Substitutions in a minibinder against an Acinetobacter rudis DUF3828 protein

The target is a DUF3828 domain-containing protein from Acinetobacter rudis.

Target sequence: MQRFLLLSLLTALTSTLTHADDQSSIQINFMKTTYTHLLNNQLSGIDVLKKFSTTDLNQWIKKTDAIADAHLGEMCDWVYDPMLPGQDNDIRLNQLKYTILHNGRVRVQGTNFGEKFQIDYELKCDHQRCKINDLYDPQSYKQKLKHIAKQGAC

Starting binder sequence: SREELLEELEELIEAYRRLQGHMEEHIEEVEGRGRKVLPSDRIYQWIAEQMGKALAKIAEVIEKLLQ

All structures and binding outcomes are predictions from a modeled interface, not measurements.

The first candidate, Glu28→Ala, would seem to leave predicted affinity about where it was. Neither side chain makes a steady target contact from this position in binder helix 1, which suggests that the carboxylate is dispensable for binding. The starting sequence remains the working design.

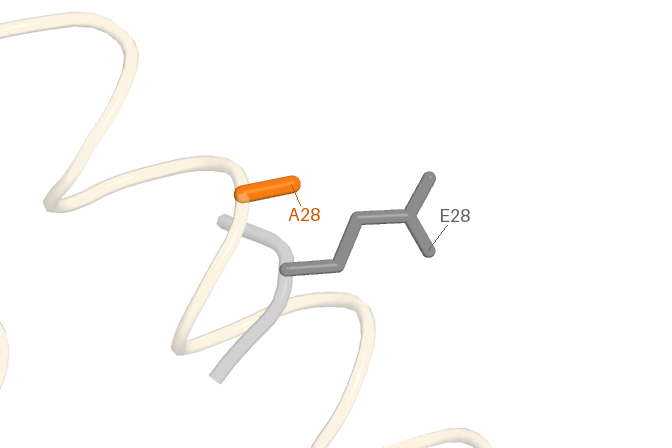
Glu28→Ala, with the old side chain gray and the new one orange; target residues, blue in other close-ups, are too distant to appear. The close-ups each come from a single predicted structure, whose polar contacts are dashed; a bond that most other predictions lack is treated as absent in the text.

Relative to the working design, Asp41→His/Arg42→Met/Gln50→Phe makes the predicted interaction weaker. Beforehand, Asp41 in the binder's loop grazes target Gln87, while in helix 2 Arg42 lies against target Ile46 and Asp81, and Gln50 against Leu72. The candidate cannot be placed reliably on the target, so its contacts are unknown and no single substitution can be blamed.

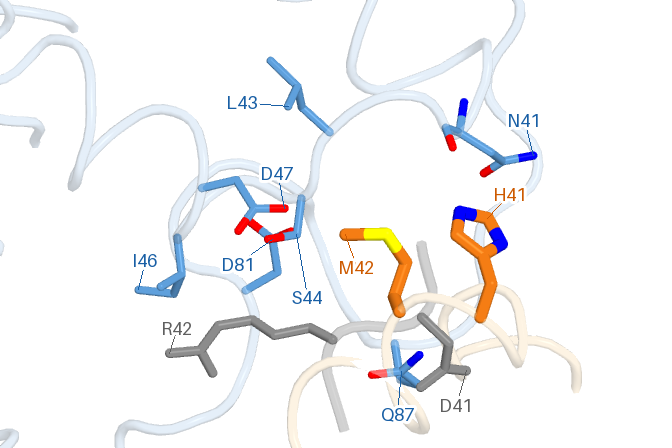
Arg42→Met and Asp41→His, overlaid on the working design's pose near target Ile46, Asp81 and Gln87.

With Asp41→Met/Arg42→Glu/Gln45→Thr present, the binder's hold is expected to loosen. No dependable pose emerges. Glutamate would bring a negative charge near target Asp81, and threonine may be too short to keep the hydrogen bond from binder Gln45 to target Ser44. Either could contribute to the loss.

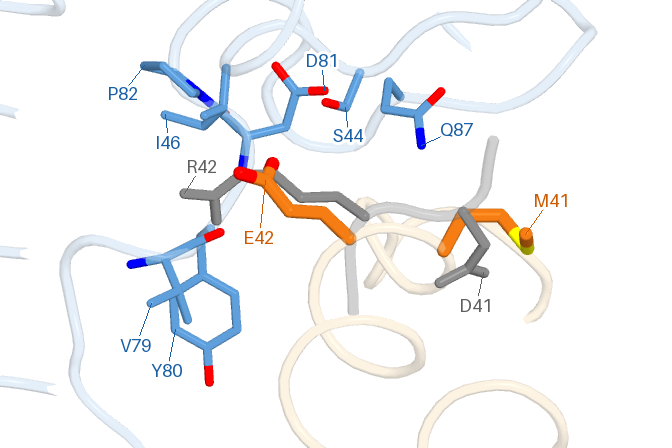
Arg42→Glu and Asp41→Met, with target Ile46, Tyr80, Asp81 and Gln87.

According to the prediction, the Arg42→Pro/Trp46→Phe/Gln50→Arg candidate binds about as well as the working design. Within helix 2, Pro42 keeps contact with target Asp81 but gives up Ile46, and Phe46 retains target Met75 and Val79 while adding Tyr80. Arg50 stays against target Leu72 and gains packing and a backbone hydrogen bond with Ala68, plus a salt bridge to Asp69. Elsewhere, binder Leu19 reaches target Leu72, and binder Arg35 loses its salt bridge to target Asp88. Gains and losses may cancel, and the substitutions are not kept.

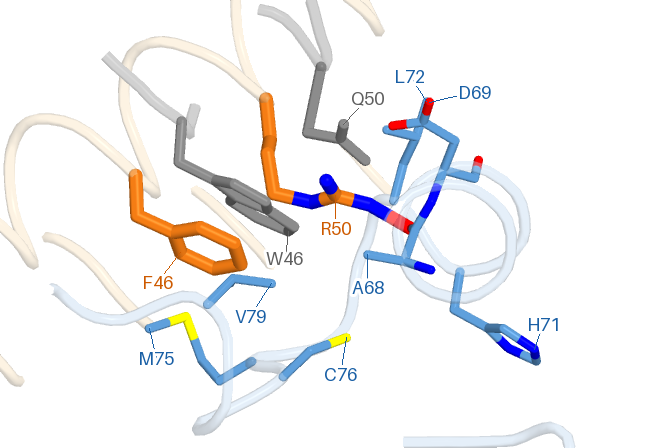
Gln50→Arg and Trp46→Phe, with target Ala68, Asp69, Leu72, Met75 and Val79.

For Leu38→Phe/Gln50→Ile/Lys57→Tyr, predicted affinity is down. In the working design, loop residue Leu38 has no steady partner, while Gln50 and Lys57 both rest on target Leu72. The candidate's placement is uncertain, leaving the cause unresolved, but greater hydrophobicity around that leucine does not appear to guarantee a better fit.

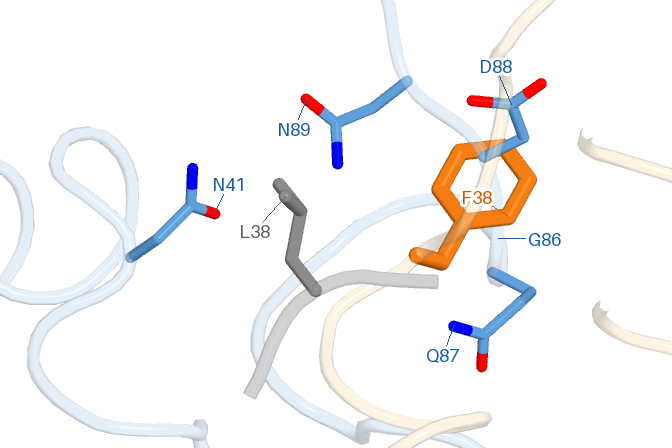
Leu38→Phe, overlaid on the working design's pose near target Asn41, Gln87 and Asp88.

Introducing Leu19→Lys/Ile43→Gln/Glu49→Trp is predicted to disfavor binding. Binder Leu19 originally sits against target Gly73 and binder Ile43 against target Tyr80 and Gln87, whereas Glu49 has no consistent contact. Making two nonpolar contact residues charged or polar could raise the cost of burying them, though there is no trustworthy pose to confirm this.

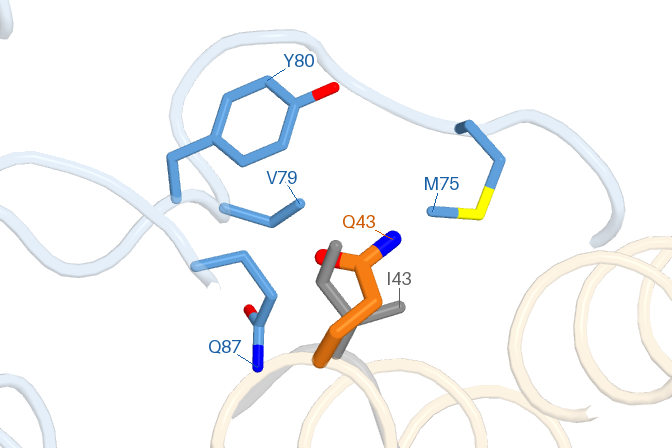
Ile43→Gln, overlaid on the working design's pose near target Met75, Val79, Tyr80 and Gln87.

It would seem that Arg18→Gln/Ser40→Gly/Arg42→Val leaves predicted affinity much higher. Gln18 in helix 1 meets target Gly73 as arginine did. In the loop, Gly40 gives up serine's hydrogen bond and packing with target Asn41 and only brushes Ser44. Val42 keeps target Ile46 and Asp81 and adds Tyr80.

Other contacts shift too. Binder Trp46 gains target Ala68 and Cys76, and binder Ala54 gains target Leu72, while binder His26, Arg35 and Ile43 lose their links to target Gln87, Asp88 and Tyr80, respectively. A compact nonpolar valine and a more flexible loop may let helix 2 seat better, although no substitution is tested alone. All three are carried forward in the new working design.

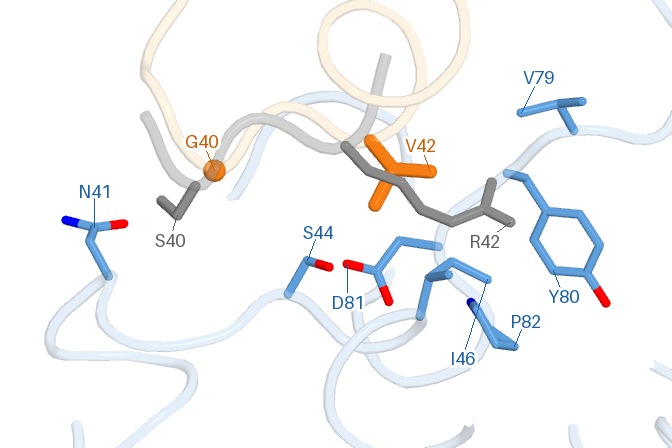
Arg42→Val and Ser40→Gly, with target Asn41, Ser44, Ile46, Tyr80 and Asp81.

Relative to this working design, Ala15→Pro makes the modeled interaction far weaker. Both residues touch target Leu72, so the contacts do not explain the drop. Proline lacks the backbone amide hydrogen that a regular helix uses, and it may distort helix 1 where it meets the target.

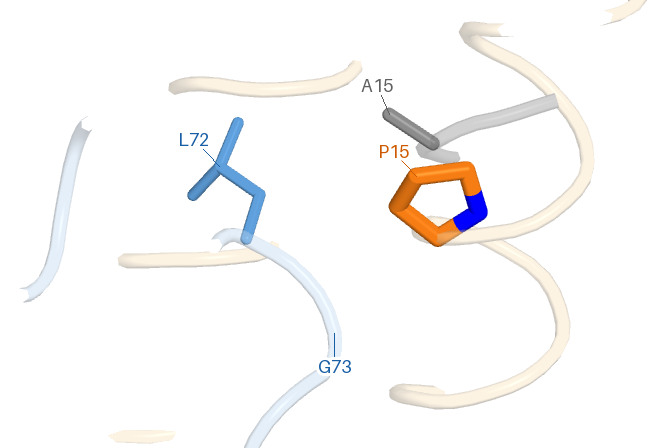
Ala15→Pro, with target Leu72 and Gly73.

With Ala54→Arg present, the binder's hold is expected to loosen sharply. Ala54 in helix 2 presents only a methyl group to target Leu72, and the arginine candidate has no reliable placement. A plausible reading is that this close approach leaves little room for a long, charged side chain.

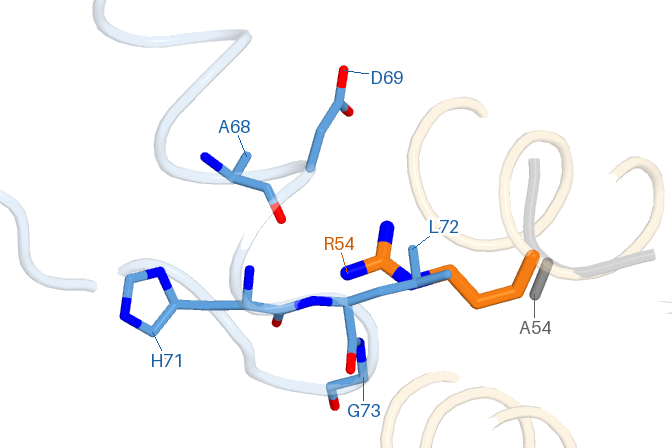
Ala54→Arg, overlaid on the working design's pose near target Asp69, His71 and Leu72.

According to the prediction, the Trp46→Leu/Lys53→His/Ala54→Val candidate binds far worse than the working design. Binder Trp46 normally spans target Ala68, Met75, Cys76 and Val79, binder Lys53 forms a salt bridge with target Asp69, and binder Ala54 abuts target Leu72. Leucine offers less surface, histidine is shorter and mostly neutral, and valine adds bulk. Any of these may matter, but the new contacts cannot be established.

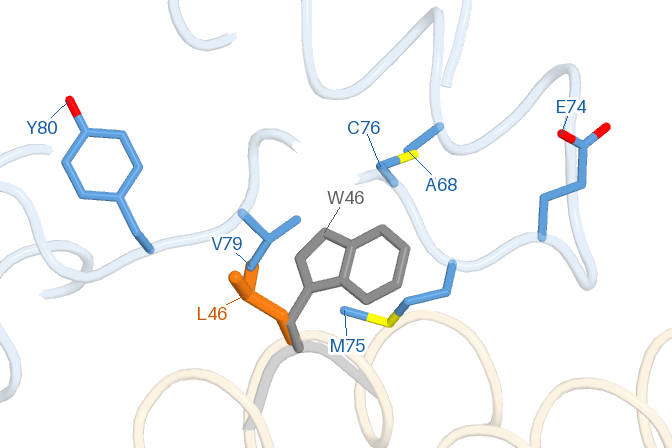
Trp46→Leu, overlaid on the working design's pose near target Ala68, Met75, Cys76 and Val79.

For Ala15→Met/Val42→Leu/Glu49→Asp, computed affinity is down by a wide margin. In the working design, Ala15 meets target Leu72, Val42 sits against target Ile46, Tyr80 and Asp81, and Glu49 now forms a salt bridge with target Lys50. The candidate's pose is uncertain. Larger residues might crowd the first two sites, and the shorter aspartate might not reach the lysine despite keeping the charge.

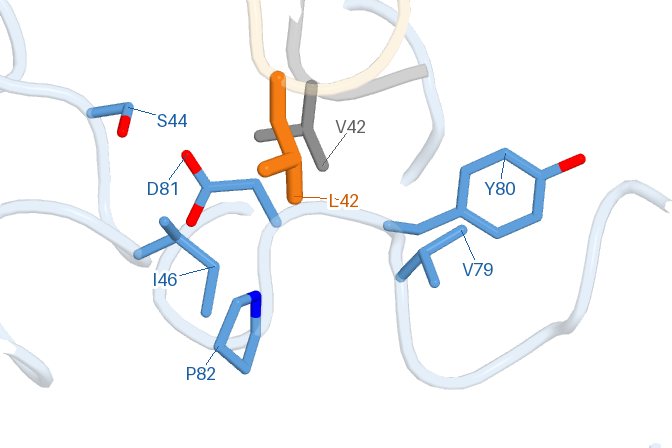
Val42→Leu, with target Ile46, Tyr80 and Asp81.

Gln45→Glu, in binder helix 2, is predicted to disfavor binding strongly. Glutamine hydrogen-bonds to target Ser44, whereas the glutamate candidate yields no credible pose. The two are nearly the same size, which points to chemistry: the carboxylate cannot donate a hydrogen bond and may be repelled by nearby target Asp47.

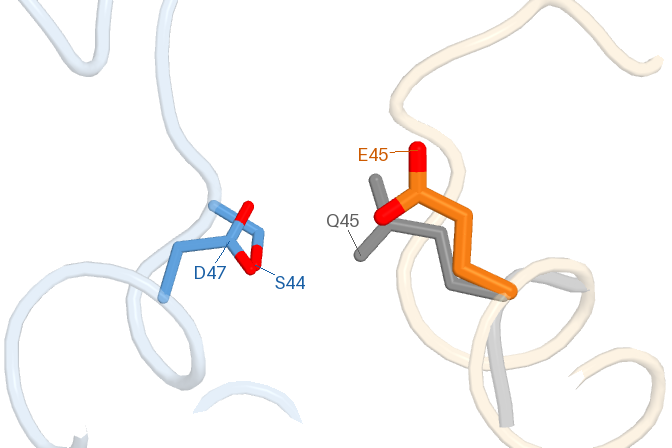
Gln45→Glu, overlaid on the working design's pose near target Ser44 and Asp47.

It would seem that Lys53→Gln leaves predicted affinity much lower. This helix 2 lysine lies against target Asp69 and pairs with its charge. Neutral glutamine cannot form that salt bridge, and the complex is no longer modeled with confidence. Since nothing else is substituted, the ion pair is probably an important anchor.

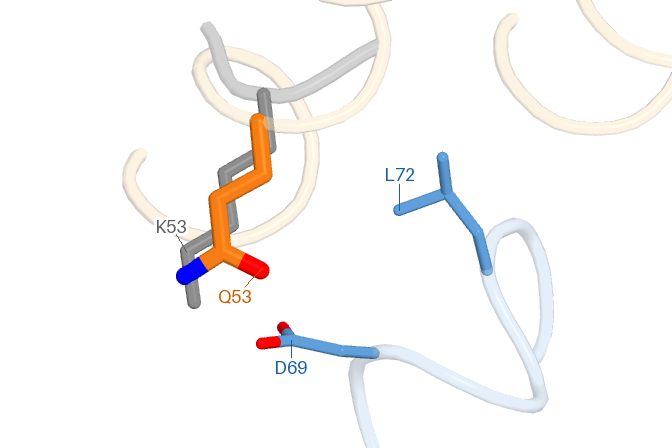
Lys53→Gln, overlaid on the working design's pose near target Asp69 and Leu72.

Relative to the working design, Ala15→Leu/Arg35→Lys/Lys57→Leu makes the predicted interaction far weaker. Binder Ala15 and Lys57 both contact target Leu72 beforehand, and Arg35 in the loop leans on target Phe113. The candidate has no well-defined pose. Crowding at position 15 would fit the earlier methionine result, but other substitutions accompany it in both cases.

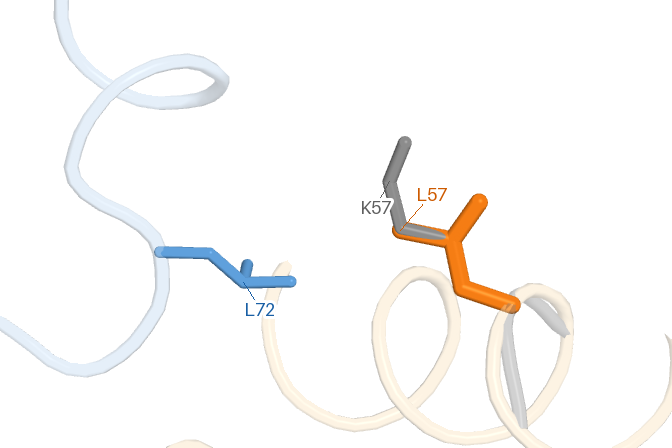
Lys57→Leu, overlaid on the working design's pose near target Leu72.

With Gln18→Ile/His22→Met/Gln50→Trp present, the modeled hold loosens greatly. In helix 1 of the working design, Gln18 touches target Gly73, and His22 rests on target Met75 while hydrogen-bonding to the backbone of both Gly73 and Met75. Binder Gln50 lies on target Leu72 and bonds to the Ala68 backbone. Methionine cannot reproduce histidine's hydrogen bonds and tryptophan may be too bulky, though these remain inferences without a reliable pose.

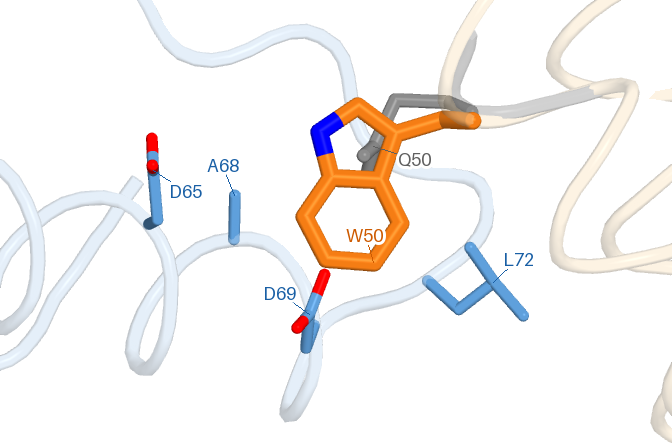
Gln50→Trp, overlaid on the working design's pose near target Ala68, Asp69 and Leu72.

According to the prediction, the Glu7→Arg candidate binds better than the working design. Neither residue contacts the target steadily from this site in helix 1, so direct contacts do not explain the gain. The charge reversal might reduce repulsion within this glutamate-rich helix or act on the target at longer range. The substitution joins the working design.

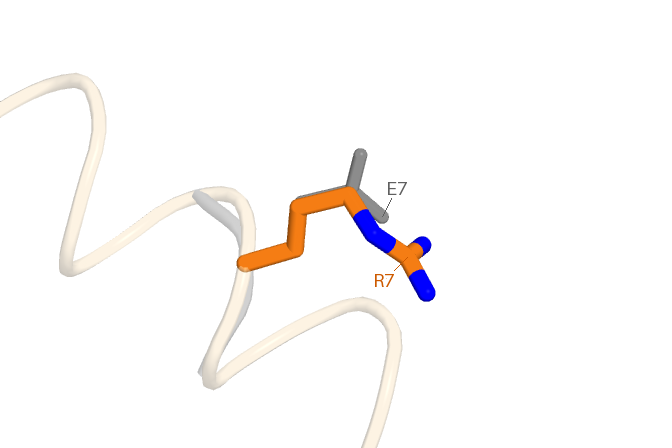
Glu7→Arg, with no target residue close enough to be drawn.

For Ala15→Phe/Arg33→Asn/Lys57→Arg, predicted affinity is down steeply. Before the change, binder Ala15 and Lys57 touch target Leu72, and Arg33 in helix 1 forms a salt bridge with target Asp88. The candidate cannot be positioned with confidence. Phenylalanine may be too large for the alanine's site and asparagine cannot preserve the ion pair, but the three effects are not separable.

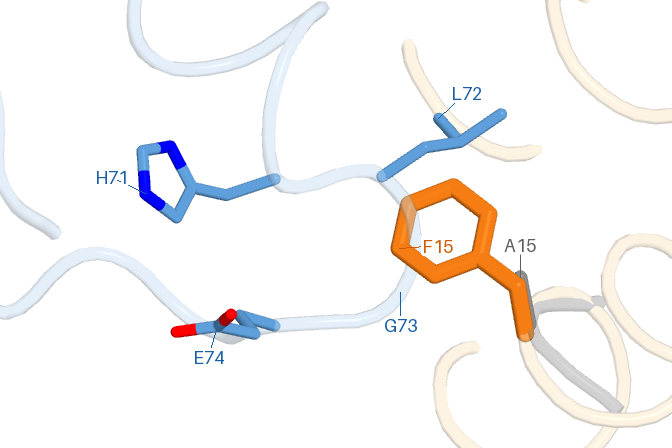
Ala15→Phe, overlaid on the working design's pose near target His71, Leu72, Gly73 and Glu74.

The best design overall carries Glu7→Arg/Arg18→Gln/Ser40→Gly/Arg42→Val. Its interface is modeled with confidence, and it is predicted to bind far better than the starting binder.

Final binder sequence: SREELLRELEELIEAYRQLQGHMEEHIEEVEGRGRKVLPGDVIYQWIAEQMGKALAKIAEVIEKLLQ

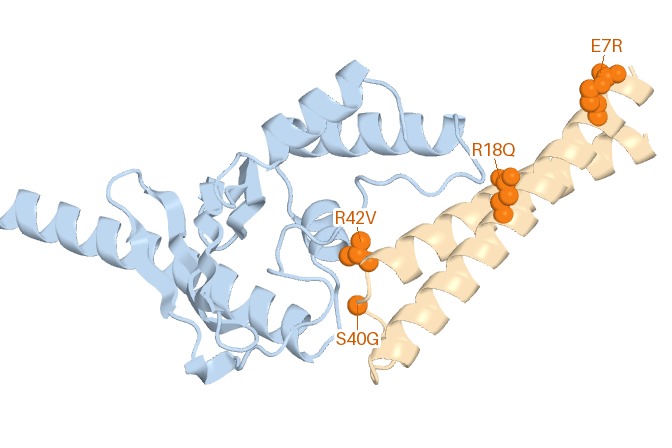
The final complex, with the target pale blue, the binder pale orange and the side chains that differ from the start as orange spheres.

The predictions favor a binder that surrounds target Leu72 and covers the nonpolar surface around Met75 and Val79. Binder Ala15, Gln50, Ala54 and Lys57 gather around the leucine, and the two alanine positions appear to need small, helix-compatible residues. Binder Ile43, Trp46 and Ile47 cover Met75, with the first two also reaching Val79. An aromatic ring seems suitable at position 46, where phenylalanine is tolerated in one combination. Position 42 appears to suit a compact nonpolar side chain against target Ile46, Tyr80 and Asp81, although valine's benefit is seen only together with Gln18 and Gly40.

Around this core, the predictions favor a positive charge at binder position 53 for target Asp69 and a neutral amide at position 45 for target Ser44 and Asp47, each supported by a single substitution. Less direct evidence supports keeping binder His22 and Gln50 as hydrogen-bond partners for the target backbone, and the salt bridges from binder Arg33 and Glu49 to target Asp88 and Lys50. Arginine is preferred to glutamate at position 7 despite making no steady contact. The clearest choices to avoid in the binder are proline at 15, glutamate at 45, loss of charge at 53 and arginine at 54; bulky residues at 15 and hydrophobic ones at 50 also fare poorly in the predictions, though they are tested only in combination.